# Reading the interface of a minibinder for undecaprenyl-diphosphate synthase

The starting design was a 92-residue minibinder that laid two helices and their connecting loop against a mostly helical surface. Its target was ditrans,polycis-undecaprenyl-diphosphate synthase ((2E,6E)-farnesyl-diphosphate specific) from Pseudomonadota.

Target sequence: MKSLSQVILPTDTLDVTAKPRHISIIMDGNNRWAKQRDLMGIAGHKAGVEAVRAVLDGCRKHQIDVLTLFAFSSENWRRPRPEVRALLALLVRYLRNEVGQLHRDGVKLRFIGRRDRLGPRIVDLMTRSENLTQHNSVSTLVIAVDYGGQWDMVEAAKTLAKRLHAGELQYDQVDQQAFASALSTAGLPEPDLCIRTGGDARVSNFLLWQFAYTEFYFTETLWPDFTLETLEAALAEFARRERRFGGRSKPESLHA

Starting binder sequence: MSLKKIYKYAEKKAKQYVDIVEDMVEDYDEAKDILEIYADYGLEDSAEKYYKKVKRKRGDNPDWDEAYEEVLELVEEKQEELEEEAEEEDDD

Modelled complex:
């Protein structure tokens, strides 16, 4: 008795290990981490760069398709100007140091957010990084800089209005798919898991539209203390939720 | 608060940010961030000292000279703001 049907299909579907395709992270707790050590908040942000490396390594280990990092929100402009300059300098340093290795690892970089307030130096670096990595296909790293979820939706509405005016889109074609196609995250799978460090349980104007069916994992861990073990705990909890609910919260299968 | 105390506080705060950012400076574009931090605090002497230090260490660069000239305008604007703040306290 040779049983090719026994070999594969029923056990594989029952034993499917649920992992997210797209993880987003709100990296909070840097200022508290620094305060606990009698350091300025910017030192906590500097320490948090190593946690970014840890999560990238973890995402590679677990073959996560998309990682989105909330690096600088539109509300961060309310901080004192010297702090904002230091935060943006850290971002520039990270990109200059890491883009080459990300590219060799097959990571595609994509930046979302406003570019009109960052200055030409930062925008040029972002553009060059996207162009260098644009054909990579192992995974996608999305970096949200000067991003706001409400801004993203307003810009999507403007895009659809222009398409309607130009006759490129009809009124009855304006649906959820059309709207999603106009967001800054167009073409990416929607985030399955959002991790927020630092103890708060809120979304802070991040991917507001995109989070409609996202599992949220809130941890007291401060961002500079985030490790591979911390990531794997979040992944284990995600898998537990999926097994318990049988995939009820996910959309229809994407068999292309 | 007197202008002297205001600038003493500004020098202390600026040094904390500059110490972190300066470790990351490798070229003129990154060095400009330091000038801009000093300008955010109205610290003309600190900005000039840093401008001369970089020019001495890395040589002449017209873009660096232009960056410094731009920063001086920002420094002046900040100094006017701080002078107004000191006058408001003296009116009490």
């Amino acid at each position: 008795m040779k049983s090719l049907s026994q070999v594969i299909l029923p056990t594989d579907t029952l034993d499917v290990t649920a992992k997210p395709r797209h993880i987003s992270i709100i990296m909070d707790g840097n200022n508290r981490w620094a305060k606990q050590r009698d350091l300025m908040g910017i030192a906590g942000h500097k320490a948090g760069v190593e946690a970014v490396r840890a999560v990238l390594d973890g995402c590679r280990k677990h073959q996560i398709d998309v990682l989105t990092l909330f690096a600088f929100s539109s509300e961060n402009w309310r901080r004192p100007r010297p702090e904002v300059r230091a935060l943006l300098a850290l971002l520039v340093r990270y990109l200059r140091n890491e883009v080459g290795q990300l590219h060799r690892d097959g990571v595609k970089l994509r930046f979302i957010g406003r570019r009109d307030r960052l200055g030409p130096r930062i925008v040029d670096l972002m553009t060059r990084s996207e162009n260098l990595t644009q054909h990579n296909s192992v995974s996608t790293l999305v970096i949200a800089v000067d991003y706001g979820g409400q801004w993203d939706m307003v810009e999507a509405a403007k895009t659809l209005a222009k398409r309607l005016h130009a006759g490129e889109l009809q009124y009855d074609q304006v649906d959820q798919q059309a709207f999603a196609s106009a967001l800054s995250t167009a073409g990416l799978p929607e985030p399955d898991l959002c991790i927020r460090t630092g103890g708060d349980a809120r979304v802070s104007n991040f991917l507001l539209w995109q989070f409609a069916y996202t599992e949220f994992y809130f941890t007291e861990t401060l961002w500079p203390d985030f490790t591979l073990e911390t990531l794997e705990a979040a992944l284990a909890e995600f898998a537990r939720r999926e097994r318990r609910f049988g995939g009820r919260s996910k959309p229809e299968s994407l068999h292309a | 608060m007197s202008l002297k105390k205001i600038y003493k506080y500004a020098e202390k705060k600026a040094k904390q940010y500059v110490d972190i950012v300066e470790d990351m400076v490798e070229d003129y574009d990154e060095a400009k961030d330091i000038l801009e931090i000093y300008a955010d605090y109205g610290l003309e002497d600190s900005a000039e000292k840093y401008y001369k230090k970089v020019k001495r260490k890395r040589g002449d660069n017209p873009d660096w000279d232009e960056a410094y000239e731009e920063v001086l305008e920002l420094v002046e604007e900040k100094q006017e703001e701080l002078e107004e703040e000191a006058e408001e306290e003296d009116d009490d």

All structures here were computed, and every verdict on binding came from a prediction about the interface, not a measurement.

On the binder's first helix, Tyr17, Ile20, Val21 and Met24 covered a largely nonpolar target patch that included Met40, Ile42, Ala86 and Leu90. The loop and second helix presented acidic side chains to the target's Arg81, Arg85, Arg93, Arg96 and Arg121. Each design below was made from, and compared with, the best one so far, called the incumbent.

## The loop and the start of the second helix

Changing binder Glu26 to Trp and Glu30 to Lys was expected to reduce affinity sharply. The glutamates had formed salt bridges with target Arg93 and Arg96, respectively, and the model could not place the altered binder reliably. Removing acids and adding a positive charge beside arginines probably spoiled the charge match, though neither change was tested alone.

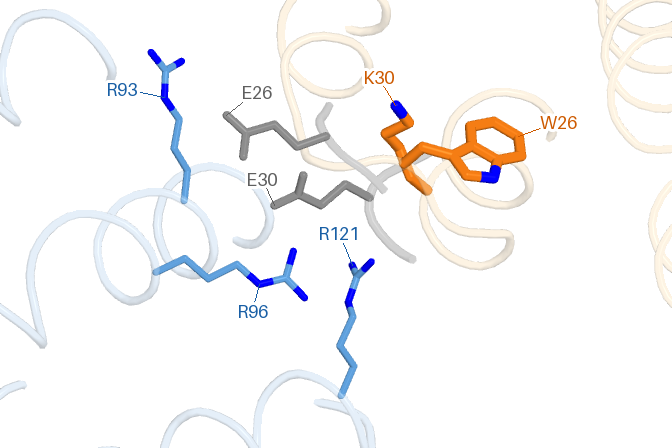
Binder Glu26 to Trp and Glu30 to Lys near target Arg93, Arg96 and Arg121, with old side chains gray, new ones orange and target residues blue. Throughout, dashed lines are the polar contacts of just the one model drawn; the discussion ignores those that don't recur across predictions.

With binder Asp29 changed to Pro, predicted affinity fell steeply. Asp29 had rested against target Arg121 and shared a backbone hydrogen bond with it, whereas the variant had no dependable bound arrangement. Proline lacks both the charge and the backbone amide hydrogen, and its rigid ring may have distorted the start of the helix.

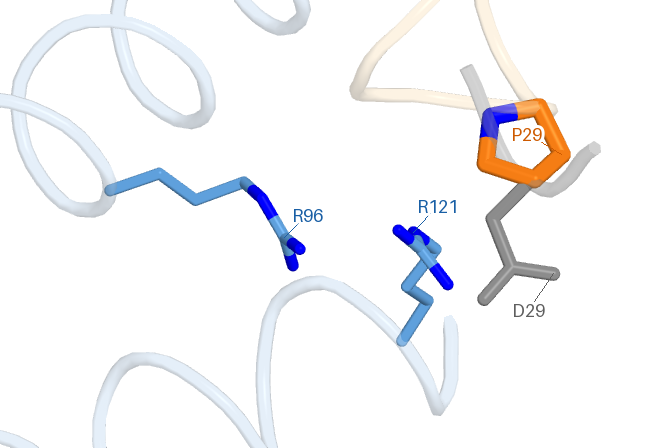
Binder Asp29 to Pro, shown with target Arg96 and Arg121.

## Along the second helix

Changing binder Glu36 to Leu left predicted affinity about where it was, so the starting design remained the incumbent. Leucine gave up the salt bridge to target Arg85 but still lay against that side chain. Arginine has a hydrocarbon stem as well as a charged tip, and nonpolar contact may have made up for the lost pairing.

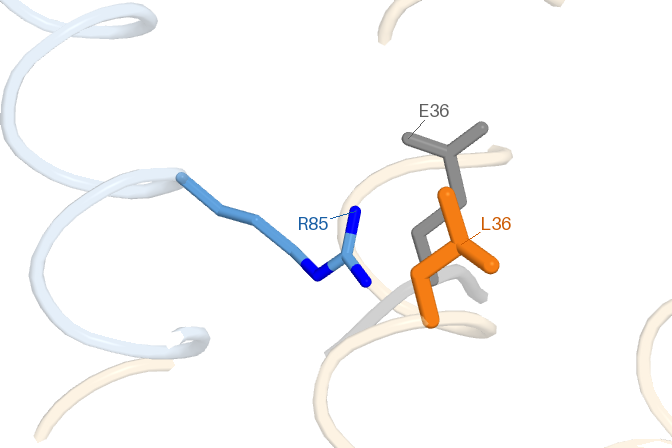
Binder Glu36 to Leu beside target Arg85.

A design with binder Glu36 changed to Tyr was about as likely to bind as the incumbent, by the model, and was not kept. Tyrosine also leaned on target Arg85 without a salt bridge, while binder Lys13 reached target Met40 and binder Tyr17 reached target Ala86. Position 36 appeared to accept quite different side chains.

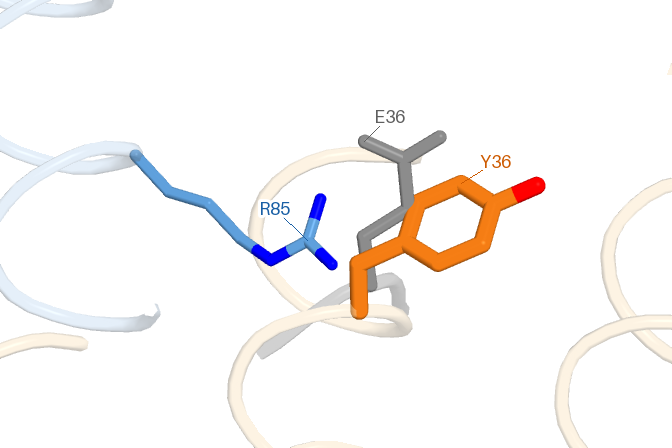
Binder Glu36 to Tyr beside target Arg85.

The change of binder Lys32 to Asn brought neither a predicted gain nor a loss, and was set aside. Neither residue held a steady contact with the target. Contacts shifted elsewhere: binder Asp23 gained a salt bridge to target Arg93, for example, while binder Met24 lost its backbone hydrogen bond to that arginine. A rearranged interface need not be a better one.

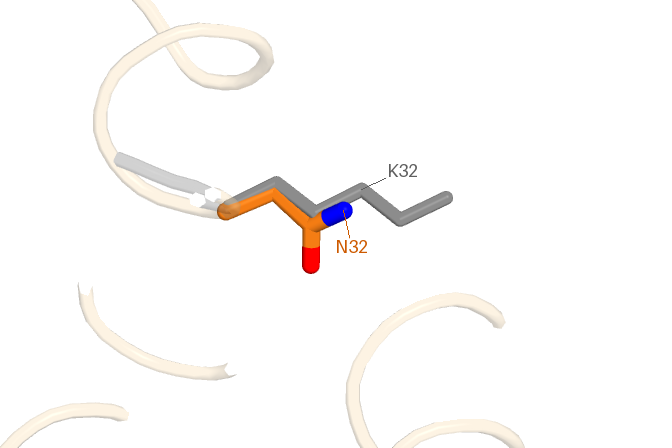
Binder Lys32 to Asn, with the old binder laid onto the new pose and no target residue near enough to draw.

Combining binder Glu36 to Tyr with Tyr41 to Met also left predicted binding essentially level, and the incumbent stood. Tyr36 again met target Arg85, methionine took over Tyr41's contact with target Pro82, and binder Ile37 now touched that proline too. In this pairing, an aromatic ring at position 41 seemed dispensable.

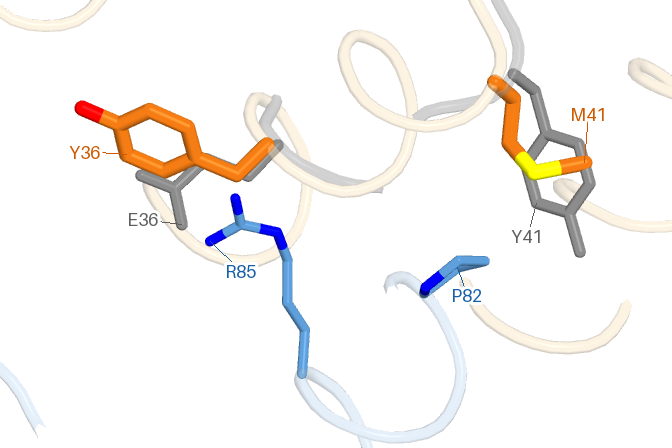
Binder Glu36 to Tyr and Tyr41 to Met, with target Pro82 and Arg85.

Changing binder Asp33 to Trp and Tyr41 to Lys was predicted to diminish binding. Asp33 had paired with target Arg121 and Tyr41 had covered target Pro82, but the new pose was too uncertain to read contacts from. The lost salt bridge, the bulk of tryptophan or a charge beside the proline could each have contributed.

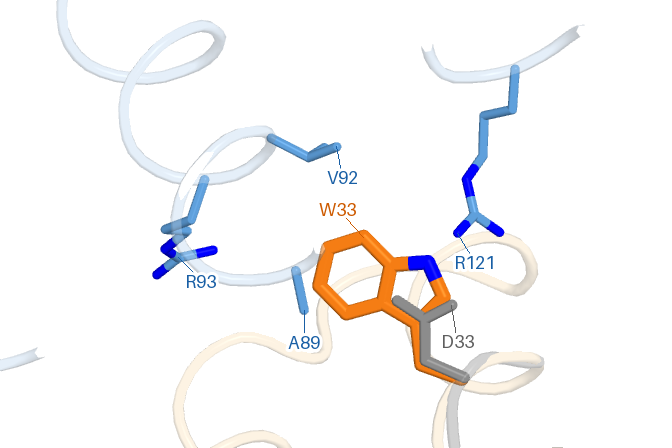
Binder Asp33 to Trp, with the variant laid onto the earlier design's pose near target Ala89, Val92, Arg93 and Arg121.

## The arginine cluster and the nonpolar patch

Shortening binder Glu30 to Asp was expected to enhance affinity, and this design became the incumbent. Glutamate had lain along target Arg96 and formed a salt bridge with it, whereas aspartate bridged both Arg96 and Arg121. Binder Glu26 also gained a salt bridge to Arg96. The charge was unchanged, so the likely advantage was its placement between the arginines.

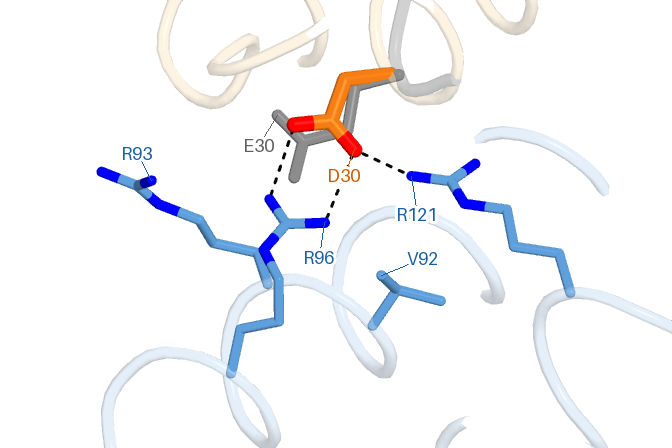
Binder Glu30 to Asp among target Val92, Arg93, Arg96 and Arg121.

When binder Tyr17 was changed to Asn, predicted affinity fell. The tyrosine had spread across target Met40, Ile42, Pro82 and Glu83, while asparagine only grazed Ile42 and Glu83. Other contacts moved as well, with binder Val21 trading target Ala86 for Leu90. The small polar side chain probably could not fill the space that the ring had occupied.

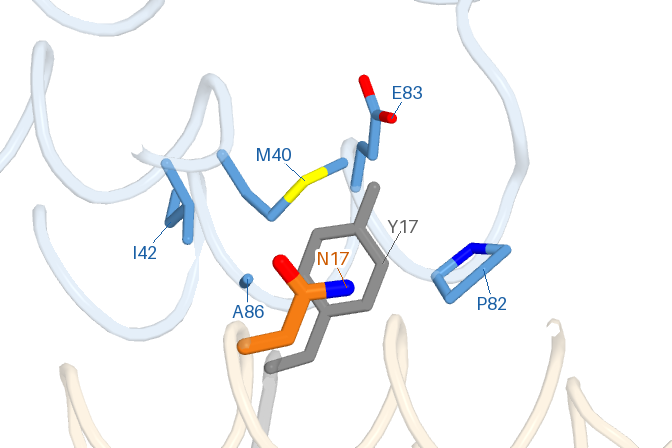
Binder Tyr17 to Asn, with target Met40, Ile42, Pro82, Glu83 and Ala86.

Changing binder Glu26 to Pro and Asp30 to Gly gave a large predicted loss. Between them, the acids had formed salt bridges with target Arg93, Arg96 and Arg121. Proline made no lasting contact, and glycine merely brushed Arg121. Binder Asp29 picked up a salt bridge to target Arg96 and binder Val25 met target Ala89, but these evidently did not compensate. Both new residues could also have altered the backbone's preferred shape.

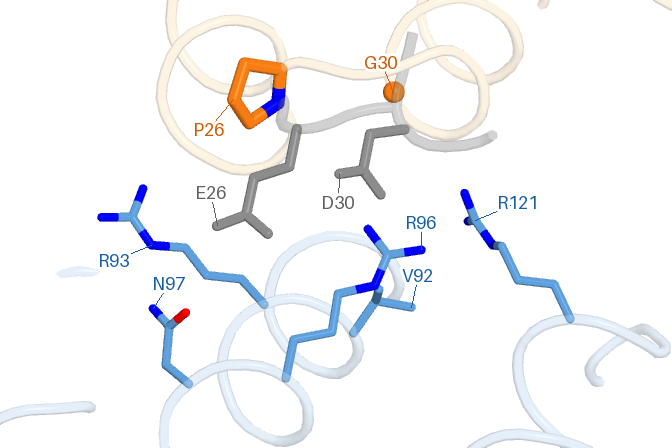
Binder Glu26 to Pro and Asp30 to Gly, with target Val92, Arg93, Arg96, Asn97 and Arg121.

A design carrying binder Glu26 to Ser and Asp30 to Asn was far less likely to bind, by the model. Where the acids had engaged the arginine cluster, the neutral pair yielded no trustworthy pose. Asparagine is close to aspartate in size, and both replacements remained polar, which pointed to charge as the missing ingredient. The share owed to each position remained unknown.

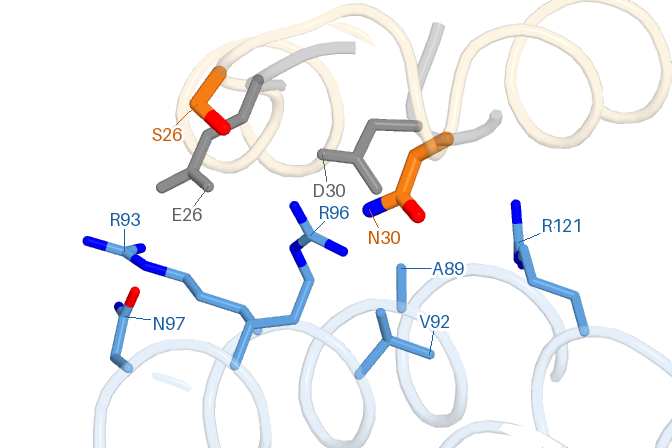
Binder Glu26 to Ser and Asp30 to Asn, with target residues including Arg93, Arg96 and Arg121.

## Across the loop and both helices

Together, binder Asp27 to Gln and Glu36 to Leu were predicted to boost binding, and both were carried forward. Asp27 had paired with target Arg96 in the starting design but had no steady partner in the incumbent; glutamine formed a hydrogen bond to that arginine. Leu36 stayed against target Arg85 without the salt bridge, and binder Ile37 gained contact with target Pro82. Leu36 alone had made no clear difference earlier, which hinted at a role for Gln27, but the background differed and Gln27 was never tested by itself.

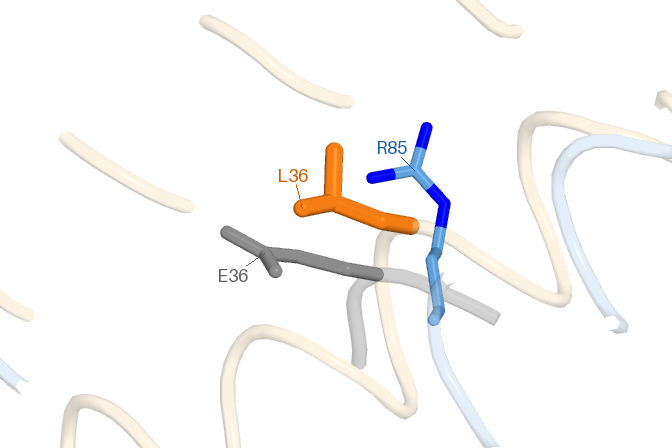
Binder Glu36 to Leu next to target Arg85.

With binder Ile20 changed to Phe, predicted affinity rose, giving a new incumbent. In the preceding one, isoleucine had touched only target Ile42. Phenylalanine kept that contact and extended to target Lys46 and Ala86. The larger ring probably covered surface that the shorter, branched side chain had left open.

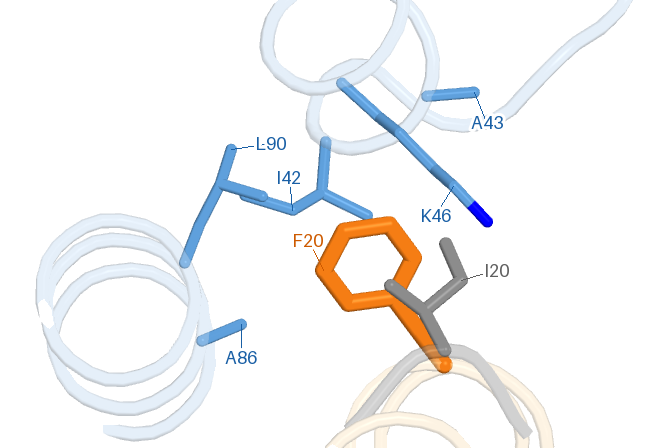
Binder Ile20 to Phe, with target Ile42, Ala43, Lys46, Ala86 and Leu90.

Returning binder Asp30 to Glu was expected to reduce affinity, so aspartate stayed. The longer acid paired with target Arg93 and Arg96 instead of Arg96 and Arg121. Binder Met24 and Glu26 gained interactions with Arg93, while binder Asp23 lost its salt bridge there and binder Ile37 left target Pro82. In both backgrounds, then, the model preferred the shorter acid, plausibly because it engaged Arg121.

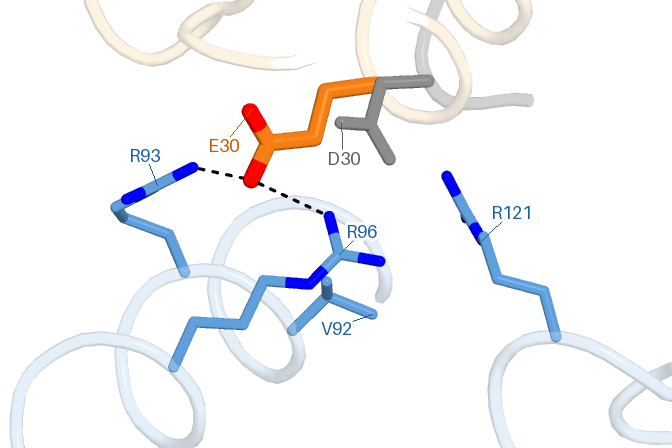
Binder Asp30 to Glu among target Val92, Arg93, Arg96 and Arg121.

## The whole interface

The best design of the series combined Ile20 to Phe, Asp27 to Gln, Glu30 to Asp and Glu36 to Leu. By the model, it was far more likely to bind than the starting design, and its interface was predicted with confidence.

Final binder sequence: MSLKKIYKYAEKKAKQYVDFVEDMVEQYDDAKDILLIYADYGLEDSAEKYYKKVKRKRGDNPDWDEAYEEVLELVEEKQEELEEEAEEEDDD

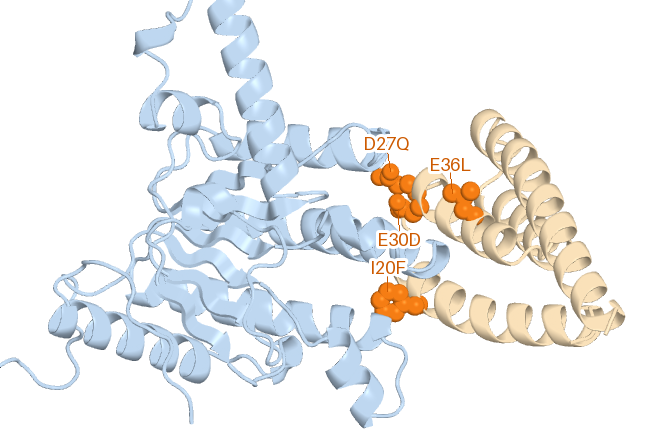
The whole final complex, with the target pale blue, the binder pale orange and side chains that differ from the start as orange spheres.

On the binder's first helix, the predictions favored broad side chains over the target patch around Met40, Ile42 and Ala86. Tyrosine suited position 17 and phenylalanine position 20, with binder Val21 and Met24 extending the nonpolar face.

Opposite target Arg93, Arg96 and Arg121, they favored well-placed negative charge, most clearly aspartate at binder position 30, accompanied by Asp23, Asp29 and Asp33. Neutral Gln27 fitted alongside as a hydrogen-bond partner. Binder Glu26 had no steady contact in the final model, but every design that replaced it along with residue 30 fared far worse, so keeping it was the cautious choice.

Near target Pro82 and Arg85 there was more latitude: binder position 36 accepted Glu, Leu or Tyr, and position 41 accepted Tyr or, alongside Tyr36, Met. The predictions argued against proline at position 29, a small polar residue at 17, Trp33 combined with Lys41, and stripping the acids from positions 26 and 30 together.